A glutamate on one helix of the target, a NIPSNAP family protein from Streptomyces, gave this site its character: the starting nanobody hydrogen-bonded to it through the backbone of CDR2, while CDR3 lay along a nearby strand. All structures and binding effects here were computed, and none was measured.

Target sequence: MITCVVKYVIDPAKTEAFERFGRRWMTLVDAHGGTHHGYYLPAEGASDEALALFSFPGLAEYEKYRGLFGRHPDFIEADRIRDESGCVLRYERTFMRPLDPDD

Starting nanobody: EVQLVESGGGLVQPGGSLTLSCAASGFAFEFHPMAWYRQAPGKKRELVAGIGLLGGANYADSVKGRFTISRDNAKNSVYLQMNSLRAEDTAVYYCAAESETQYPRYPSYYWGQGTLVTVSS

Predicted structure:
Amino acid sequence: MITCVVKYVIDPAKTEAFERFGRRWMTLVDAHGGTHHGYYLPAEGASDEALALFSFPGLAEYEKYRGLFGRHPDFIEADRIRDESGCVLRYERTFMRPLDPDD
Amino acid sequence: EVQLVESGGGLVQPGGSLTLSCAASGFAFEFHPMAWYRQAPGKKRELVAGIGLLGGANYADSVKGRFTISRDNAKNSVYLQMNSLRAEDTAVYYCAAESETQYPRYPSYYWGQGTLVTVSS
């Protein structure tokens, strides 16, 4: 299992658009082989940082999901929300392995 | 630090072949899509070939059937086999790795310094 960690720099004046974008993206991940763990928005501290976490069973499932970007209508519509509003200034995607709570 | 080091460029006759190599370091290579771009003098840098995490390849129309991209995750390397070379393939060829930091509407890459390929009689 592999977890995608996405750190966003957002425009604080455009949080409503970012929330619409995030809600759609949570659905897209869940519909296309992943599990979304949520978006985390500014509450206290920096006003322009947000975090999203989601997981796939492995890189093969992740690469299938990535293949829908710019092609699947629902991904295109989510991208349009982000791009037309300008709510995301940049983002950084990293991969982490989850720590299992066993043993 | 991220480093991408290209090699294998040179002078070749039309119809000839070259293999370009790119050695990568400073990042977890297996998590990054890789690509080759090229730039002829006075022209825009253009995509030649891309390769996904598990080896899925895509090519510019102008090189399909002549060029092959491959990757070796054990060696942190990406390759471009160039066959049936033509004068219009003359360019500086750049290795690129998709960056973990992205901006909306355009891809962000780490870049090598380039290797020159000259196809001339």

Numbering runs sequentially along each chain, with no antibody scheme, and every mutation was in the binder. The glutamate was target Glu63. Elsewhere, binder Phe31 rested on target Ile2, Leu59 and Phe95, binder Glu98 formed a salt bridge with target Arg66, and binder Glu100 and Gln102 paired backbone to backbone with target Arg93 and Tyr91. Each design was compared with the working design, meaning the best so far, initially this nanobody.

With L54F+Q102E, the binder was expected to bind less tightly. Binder Leu54 had touched target Ala60 and made a backbone hydrogen bond to Glu63, while binder Gln102 had lain against target Tyr91. The variant could not be placed reliably, so neither the larger ring nor the new charge could be singled out.

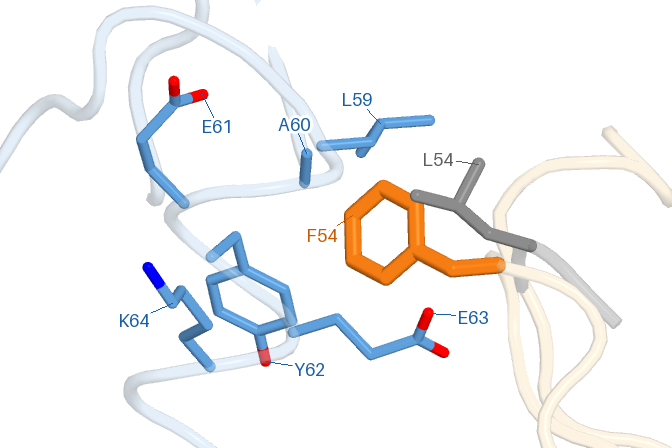
L54F overlaid on the earlier pose near target Leu59, Ala60 and Glu63, with the old side chain gray, the new one orange and target residues blue. These views use one predicted model apiece and draw its polar contacts as dashes; some don't hold up in repeat predictions, and the text doesn't count them.

L54R+Y103E was predicted to be detrimental to binding. It put charges where binder Leu54 had met target Ala60 and where binder Tyr103, in CDR3, had leaned on target Arg90. A glutamate near an arginine might look attractive, but no dependable complex emerged to support that pairing.

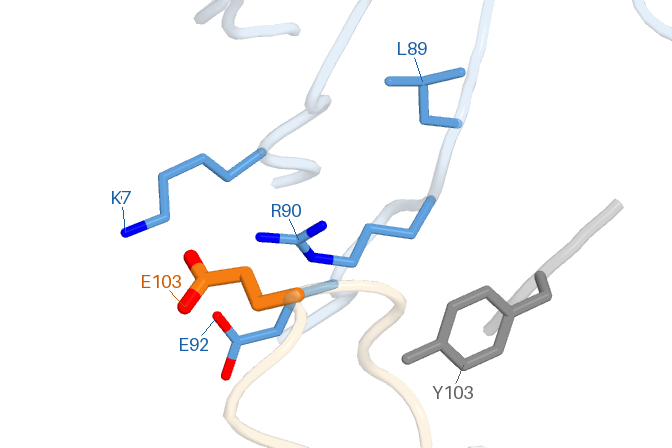
Y103E overlaid on the earlier pose, with target Lys7, Leu89, Arg90 and Glu92.

Following E30I+H32Y, modelled binding was weaker. In CDR1, Glu30 had only grazed target Leu59, and His32 had no stable partner. Those sparse contacts did not explain the loss, and the variant's placement was uncertain.

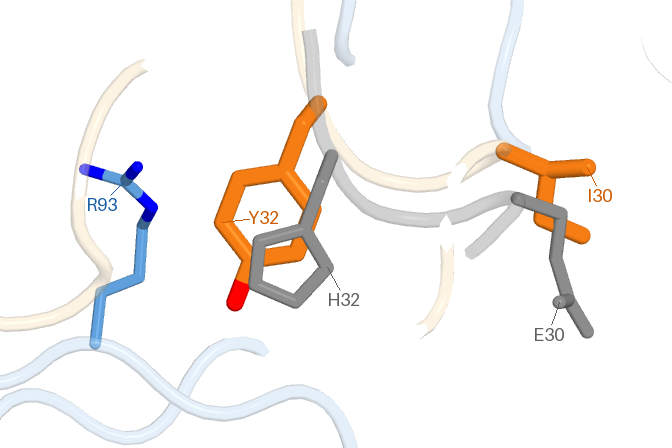
E30I+H32Y shown with target Arg93.

For R105K, the predicted direction of binding was downward. Arg105 in CDR3 had rested against target Asp83 and hydrogen-bonded to its backbone. Lysine kept the charge, so the reach or hydrogen-bonding geometry of arginine may have mattered, though there was no trustworthy pose to check.

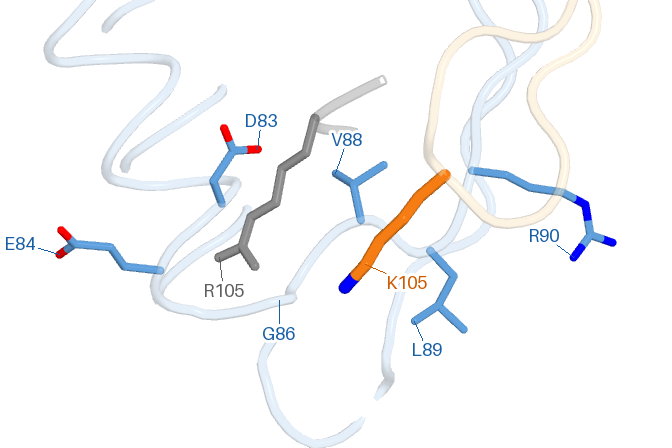
R105K overlaid on the earlier pose near target Asp83, Glu84 and Val88.

Swapped into the working design, G52L greatly boosted predicted binding. Gly52 in CDR2 had scarcely reached target Glu63, whereas leucine packed against both Glu63 and Arg66. Charged residues have nonpolar carbon stems, and leucine plausibly filled the space beside them. Backbone hydrogen bonds also appeared from binder Phe31 to target Arg93 and from binder Gly55 to target Glu63, while binder Leu53 traded packing against target Glu63 for Phe95. This became the working design.

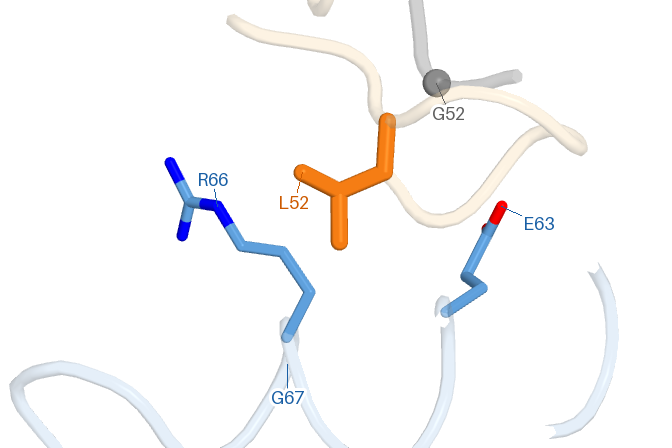
G52L beside target Glu63, Arg66 and Gly67.

With P33E, the binder was expected to hold the target less tightly. Binder Pro33 had been at the fringe of target Arg66, and the glutamate packed against that arginine and formed a salt bridge. However, binder Glu98 lost its own bridge to it, and binder Glu100 stopped packing against target Glu92. The new acid seemed to compete for a partner that was already taken.

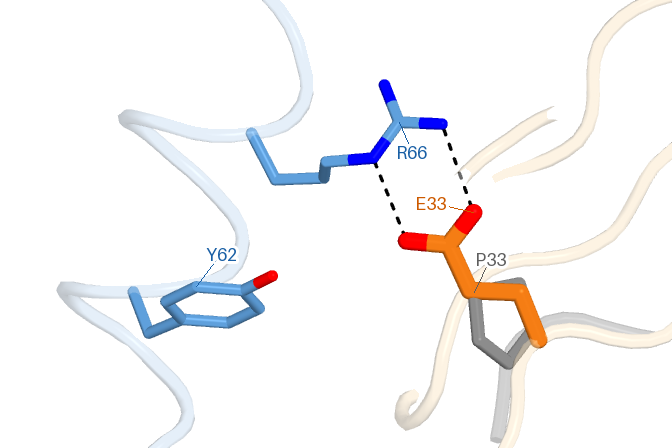
P33E with target Tyr62 and Arg66.

Relative to the working design, L52Y was predicted to harm binding. Tyrosine kept leucine's contact with target Glu63 but lost Arg66, and binder Leu53 came away from target Phe95. A large, flat ring probably fitted this space less well than a branched aliphatic chain.

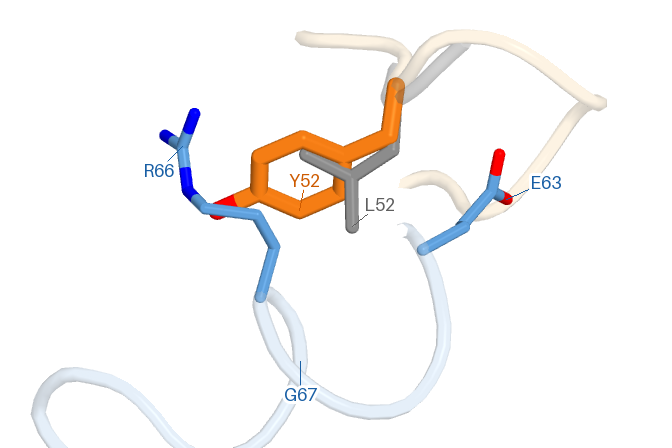
L52Y beside target Glu63, Arg66 and Gly67.

Following L54P+G56L, computed binding was far weaker. Binder Leu54 and Gly56 had both made backbone hydrogen bonds to target Glu63, and the leucine had also covered target Leu59, Ala60 and Glu63. Proline has no amide hydrogen to donate, and leucine tolerates fewer backbone shapes than glycine. Either could have upset the loop, but the variant gave no reliable structure to show it.

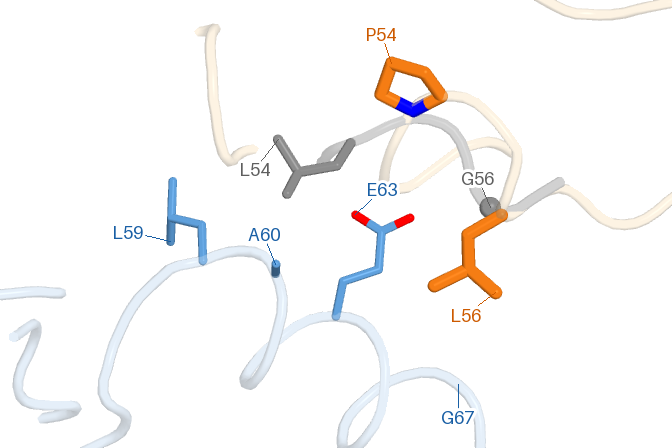
L54P+G56L overlaid on the earlier pose, with target Leu59, Ala60, Glu63 and Gly67.

For H32R+N58D, predicted binding moved upward. Asn58 in CDR2 had only brushed target Arg71, and aspartate formed a salt bridge with it. Binder Arg32, like the histidine before it, made no lasting contact. The backbone hydrogen bonds from binder Phe31 to target Arg93 and from binder Gly55 to target Glu63 were lost. The bridge was the likelier source of the gain, although neither mutation was tested alone. Both were carried forward.

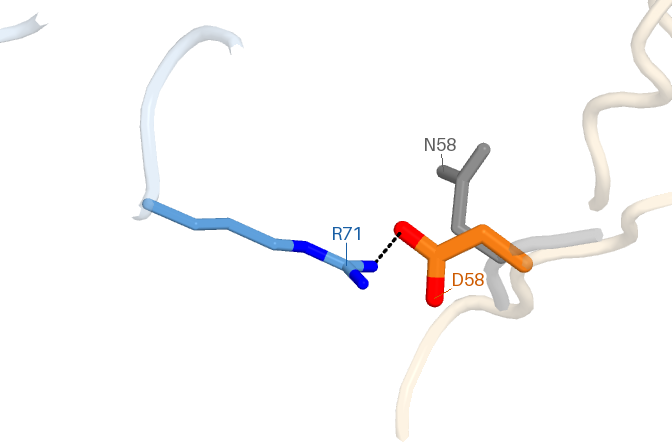
N58D with target Arg71.

Introduced into the working design, E30G+D58E impaired modelled binding. Binder position 30 still just skimmed target Leu59, and binder Glu58 still bridged to target Arg71, so the contacts offered no explanation. Extra flexibility from the glycine or the longer acid was one possibility.

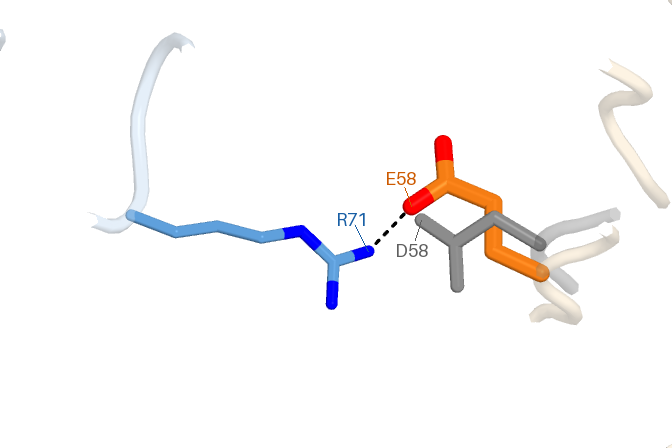
D58E with target Arg71.

With F31L+D58L, the binder was expected to bind much less tightly. Binder Leu31 still touched target Leu59 and Phe95, but binder Leu58 gave up the salt bridge to target Arg71 and found no steady replacement. A close approach of like charges, binder Glu100 and target Glu92, also disappeared without rescuing the design. The missing bridge and the missing aromatic ring could both have contributed.

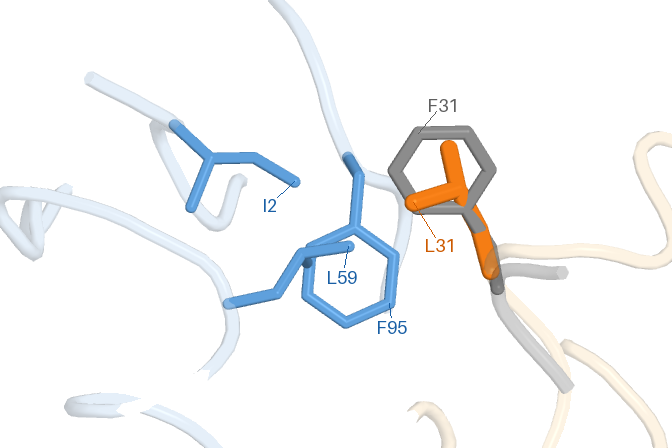
F31L among target Ile2, Leu59 and Phe95.

F31L+Y103L was predicted to be strongly detrimental to binding. Binder Leu31 again kept target Leu59 and Phe95, while binder Leu103 made only glancing contact with target Leu89 and Arg90, where tyrosine had packed against the arginine. Binder Gly55 regained its bond to target Glu63. Both designs containing F31L fell a long way, which suggested a preference for phenylalanine, but each carried another mutation that cost a contact.

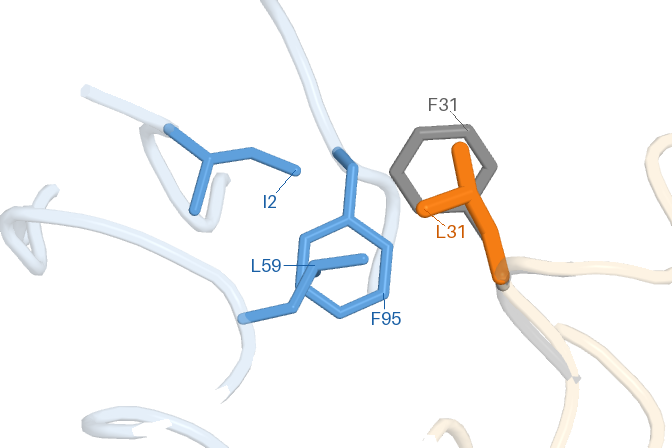
F31L in this design, with target Ile2, Leu59 and Phe95.

Following E30I+G56N, the nanobody was predicted to bind more strongly. Binder Ile30 packed against target Leu59, a nonpolar partner that glutamate had hardly reached. Binder Asn56 preserved the backbone hydrogen bond to target Glu63 and added packing against it, and the bond from binder Gly55 returned. Both mutations entered the working design, with their shares of the gain unresolved. E30I had earlier lost ground alongside H32Y, a reminder that a failed pair need not condemn both members.

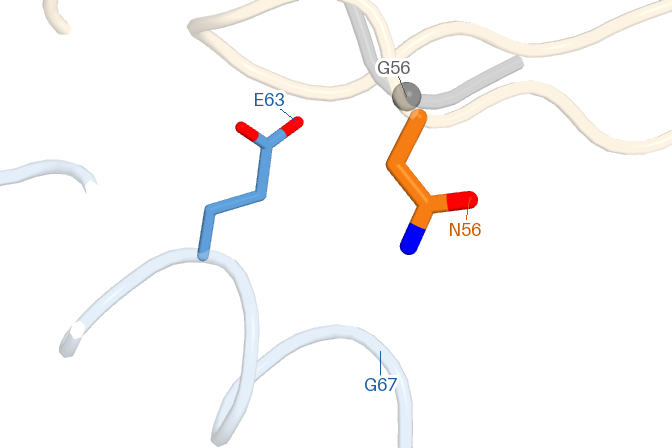
G56N beside target Glu63 and Gly67.

For I30Y+L52N, the computed direction of binding was steeply downward. Binder Tyr30 kept target Leu59, but binder Asn52 held only target Glu63 and lost Arg66. Binder Leu54, Gly55 and Asn56 all lost their backbone bonds to target Glu63, although binder Leu53 gained packing against target Glu63 and Phe95. The disruption centred on CDR2, which pointed toward the polar asparagine without isolating it.

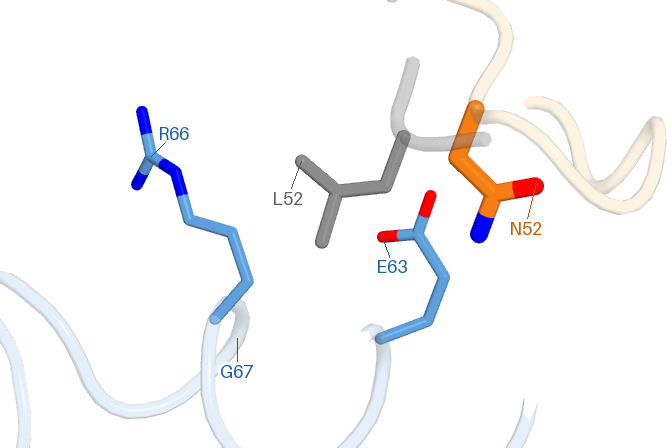
L52N beside target Glu63, Arg66 and Gly67.

Swapped into the working design, the reversion L52G severely impaired predicted binding. Glycine lost target Arg66 and retained only a faint touch on Glu63. Binder Gly55 and Asn56 lost their backbone bonds to that glutamate, and binder Ile30 no longer packed against target Leu59. The leucine thus appeared to support neighbouring contacts as well as make its own.

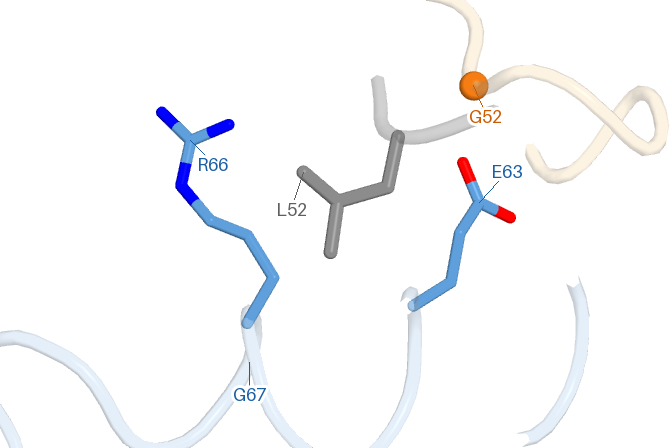
L52G beside target Glu63, Arg66 and Gly67.

With P104D, looser binding was expected. Pro104 in CDR3 had sat against target Val88, whereas aspartate lost that contact and lay close to target Asp83. Charge repulsion, lost nonpolar packing and a less constrained loop were all plausible costs.

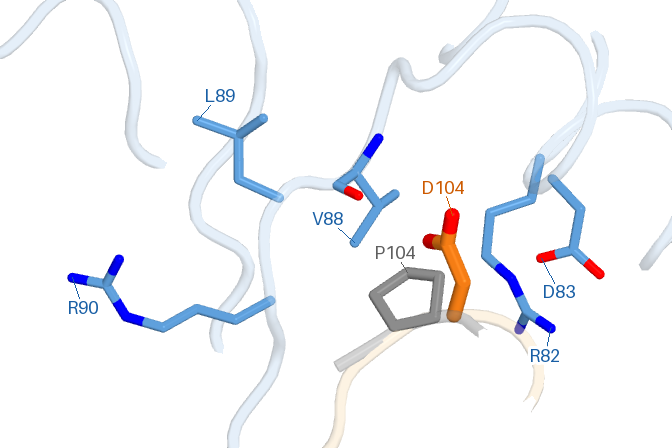
P104D near target Arg82, Asp83 and Val88.

L52E was predicted to be highly detrimental to binding. Glutamate still packed against target Glu63 and replaced leucine's packing against Arg66 with a salt bridge. Binder Asn56 gained a hydrogen bond to target Glu63, while binder Gly55 lost its backbone bond there. The bridge probably could not repay the cost of taking a charge out of water and setting it beside another acid.

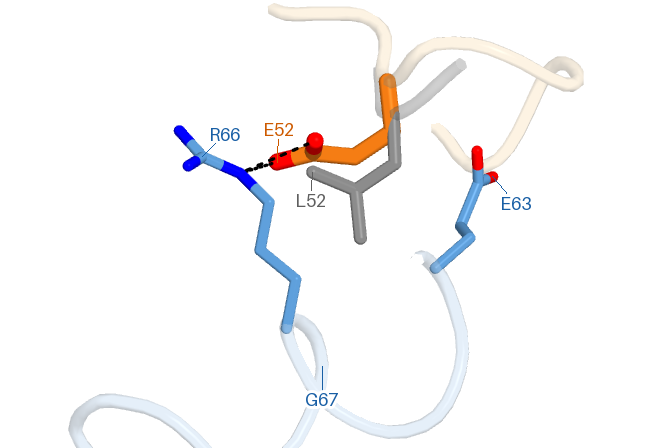
L52E beside target Glu63, Arg66 and Gly67.

Following E98W, modelled binding was much weaker. Glu98 in CDR3 had supplied the salt bridge to target Arg66, which a bulky, neutral tryptophan could not form. No convincing pose was found, so the lost charge and the added bulk could not be told apart.

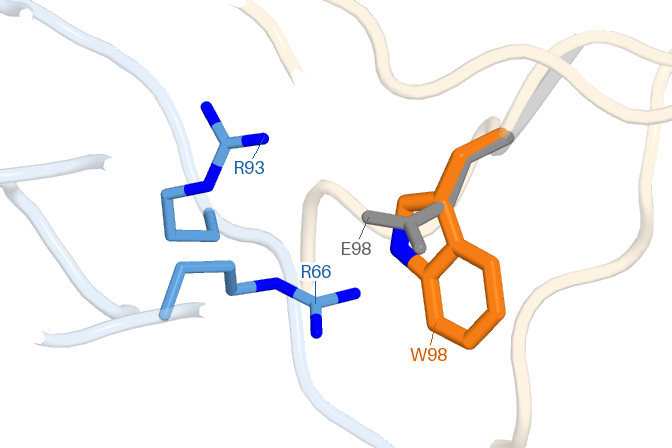
E98W overlaid on the earlier pose, with target Arg66 and Arg93.

The best design overall carried E30I+H32R+G52L+G56N+N58D. It was predicted to bind far better than the start, and its interface was modelled with confidence.

Final sequence: EVQLVESGGGLVQPGGSLTLSCAASGFAFIFRPMAWYRQAPGKKRELVAGILLLGNADYADSVKGRFTISRDNAKNSVYLQMNSLRAEDTAVYYCAAESETQYPRYPSYYWGQGTLVTVSS

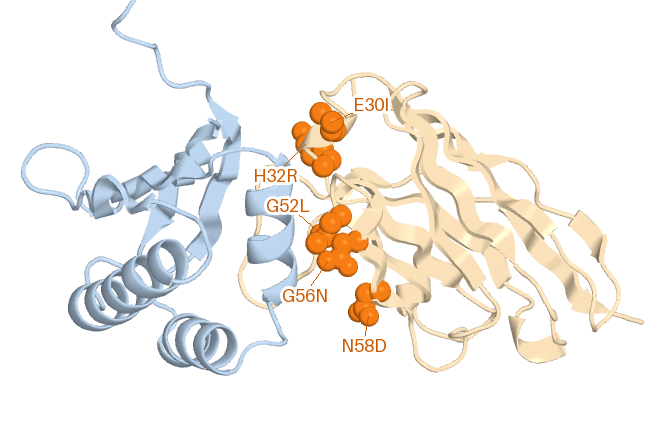
The whole final complex, with the target pale blue, the binder pale orange and side chains that differ from the start as orange spheres.

Taken together, the predictions favored a CDR2 whose backbone, from Leu53 through Asn56, hydrogen-bonded to target Glu63. The clearest preference was for a medium-sized nonpolar side chain at binder position 52, against target Glu63 and Arg66: leucine beat glycine, tyrosine and glutamate in direct comparisons. They also favored acids at binder positions 98 and 58, facing target Arg66 and Arg71, and hydrophobic binder residues Ile30, Phe31 and Leu54 around target Leu59, although the evidence at 30, 31, 54, 56 and 58 came only from paired mutations.

In CDR3, the favored design kept its backbone pairing with target Tyr91 and Arg93, with binder Tyr103, Pro104 and Arg105 against target Arg90, Val88 and Asp83, respectively. The predictions argued against new acids beside target Glu63 or Asp83, against a rival acid for target Arg66 and, less firmly, against proline in the CDR2 turn or leucine in place of the contacting aromatics. A new salt bridge accompanied a predicted gain where it engaged an arginine the binder had hardly used, and a loss where it displaced an existing interaction.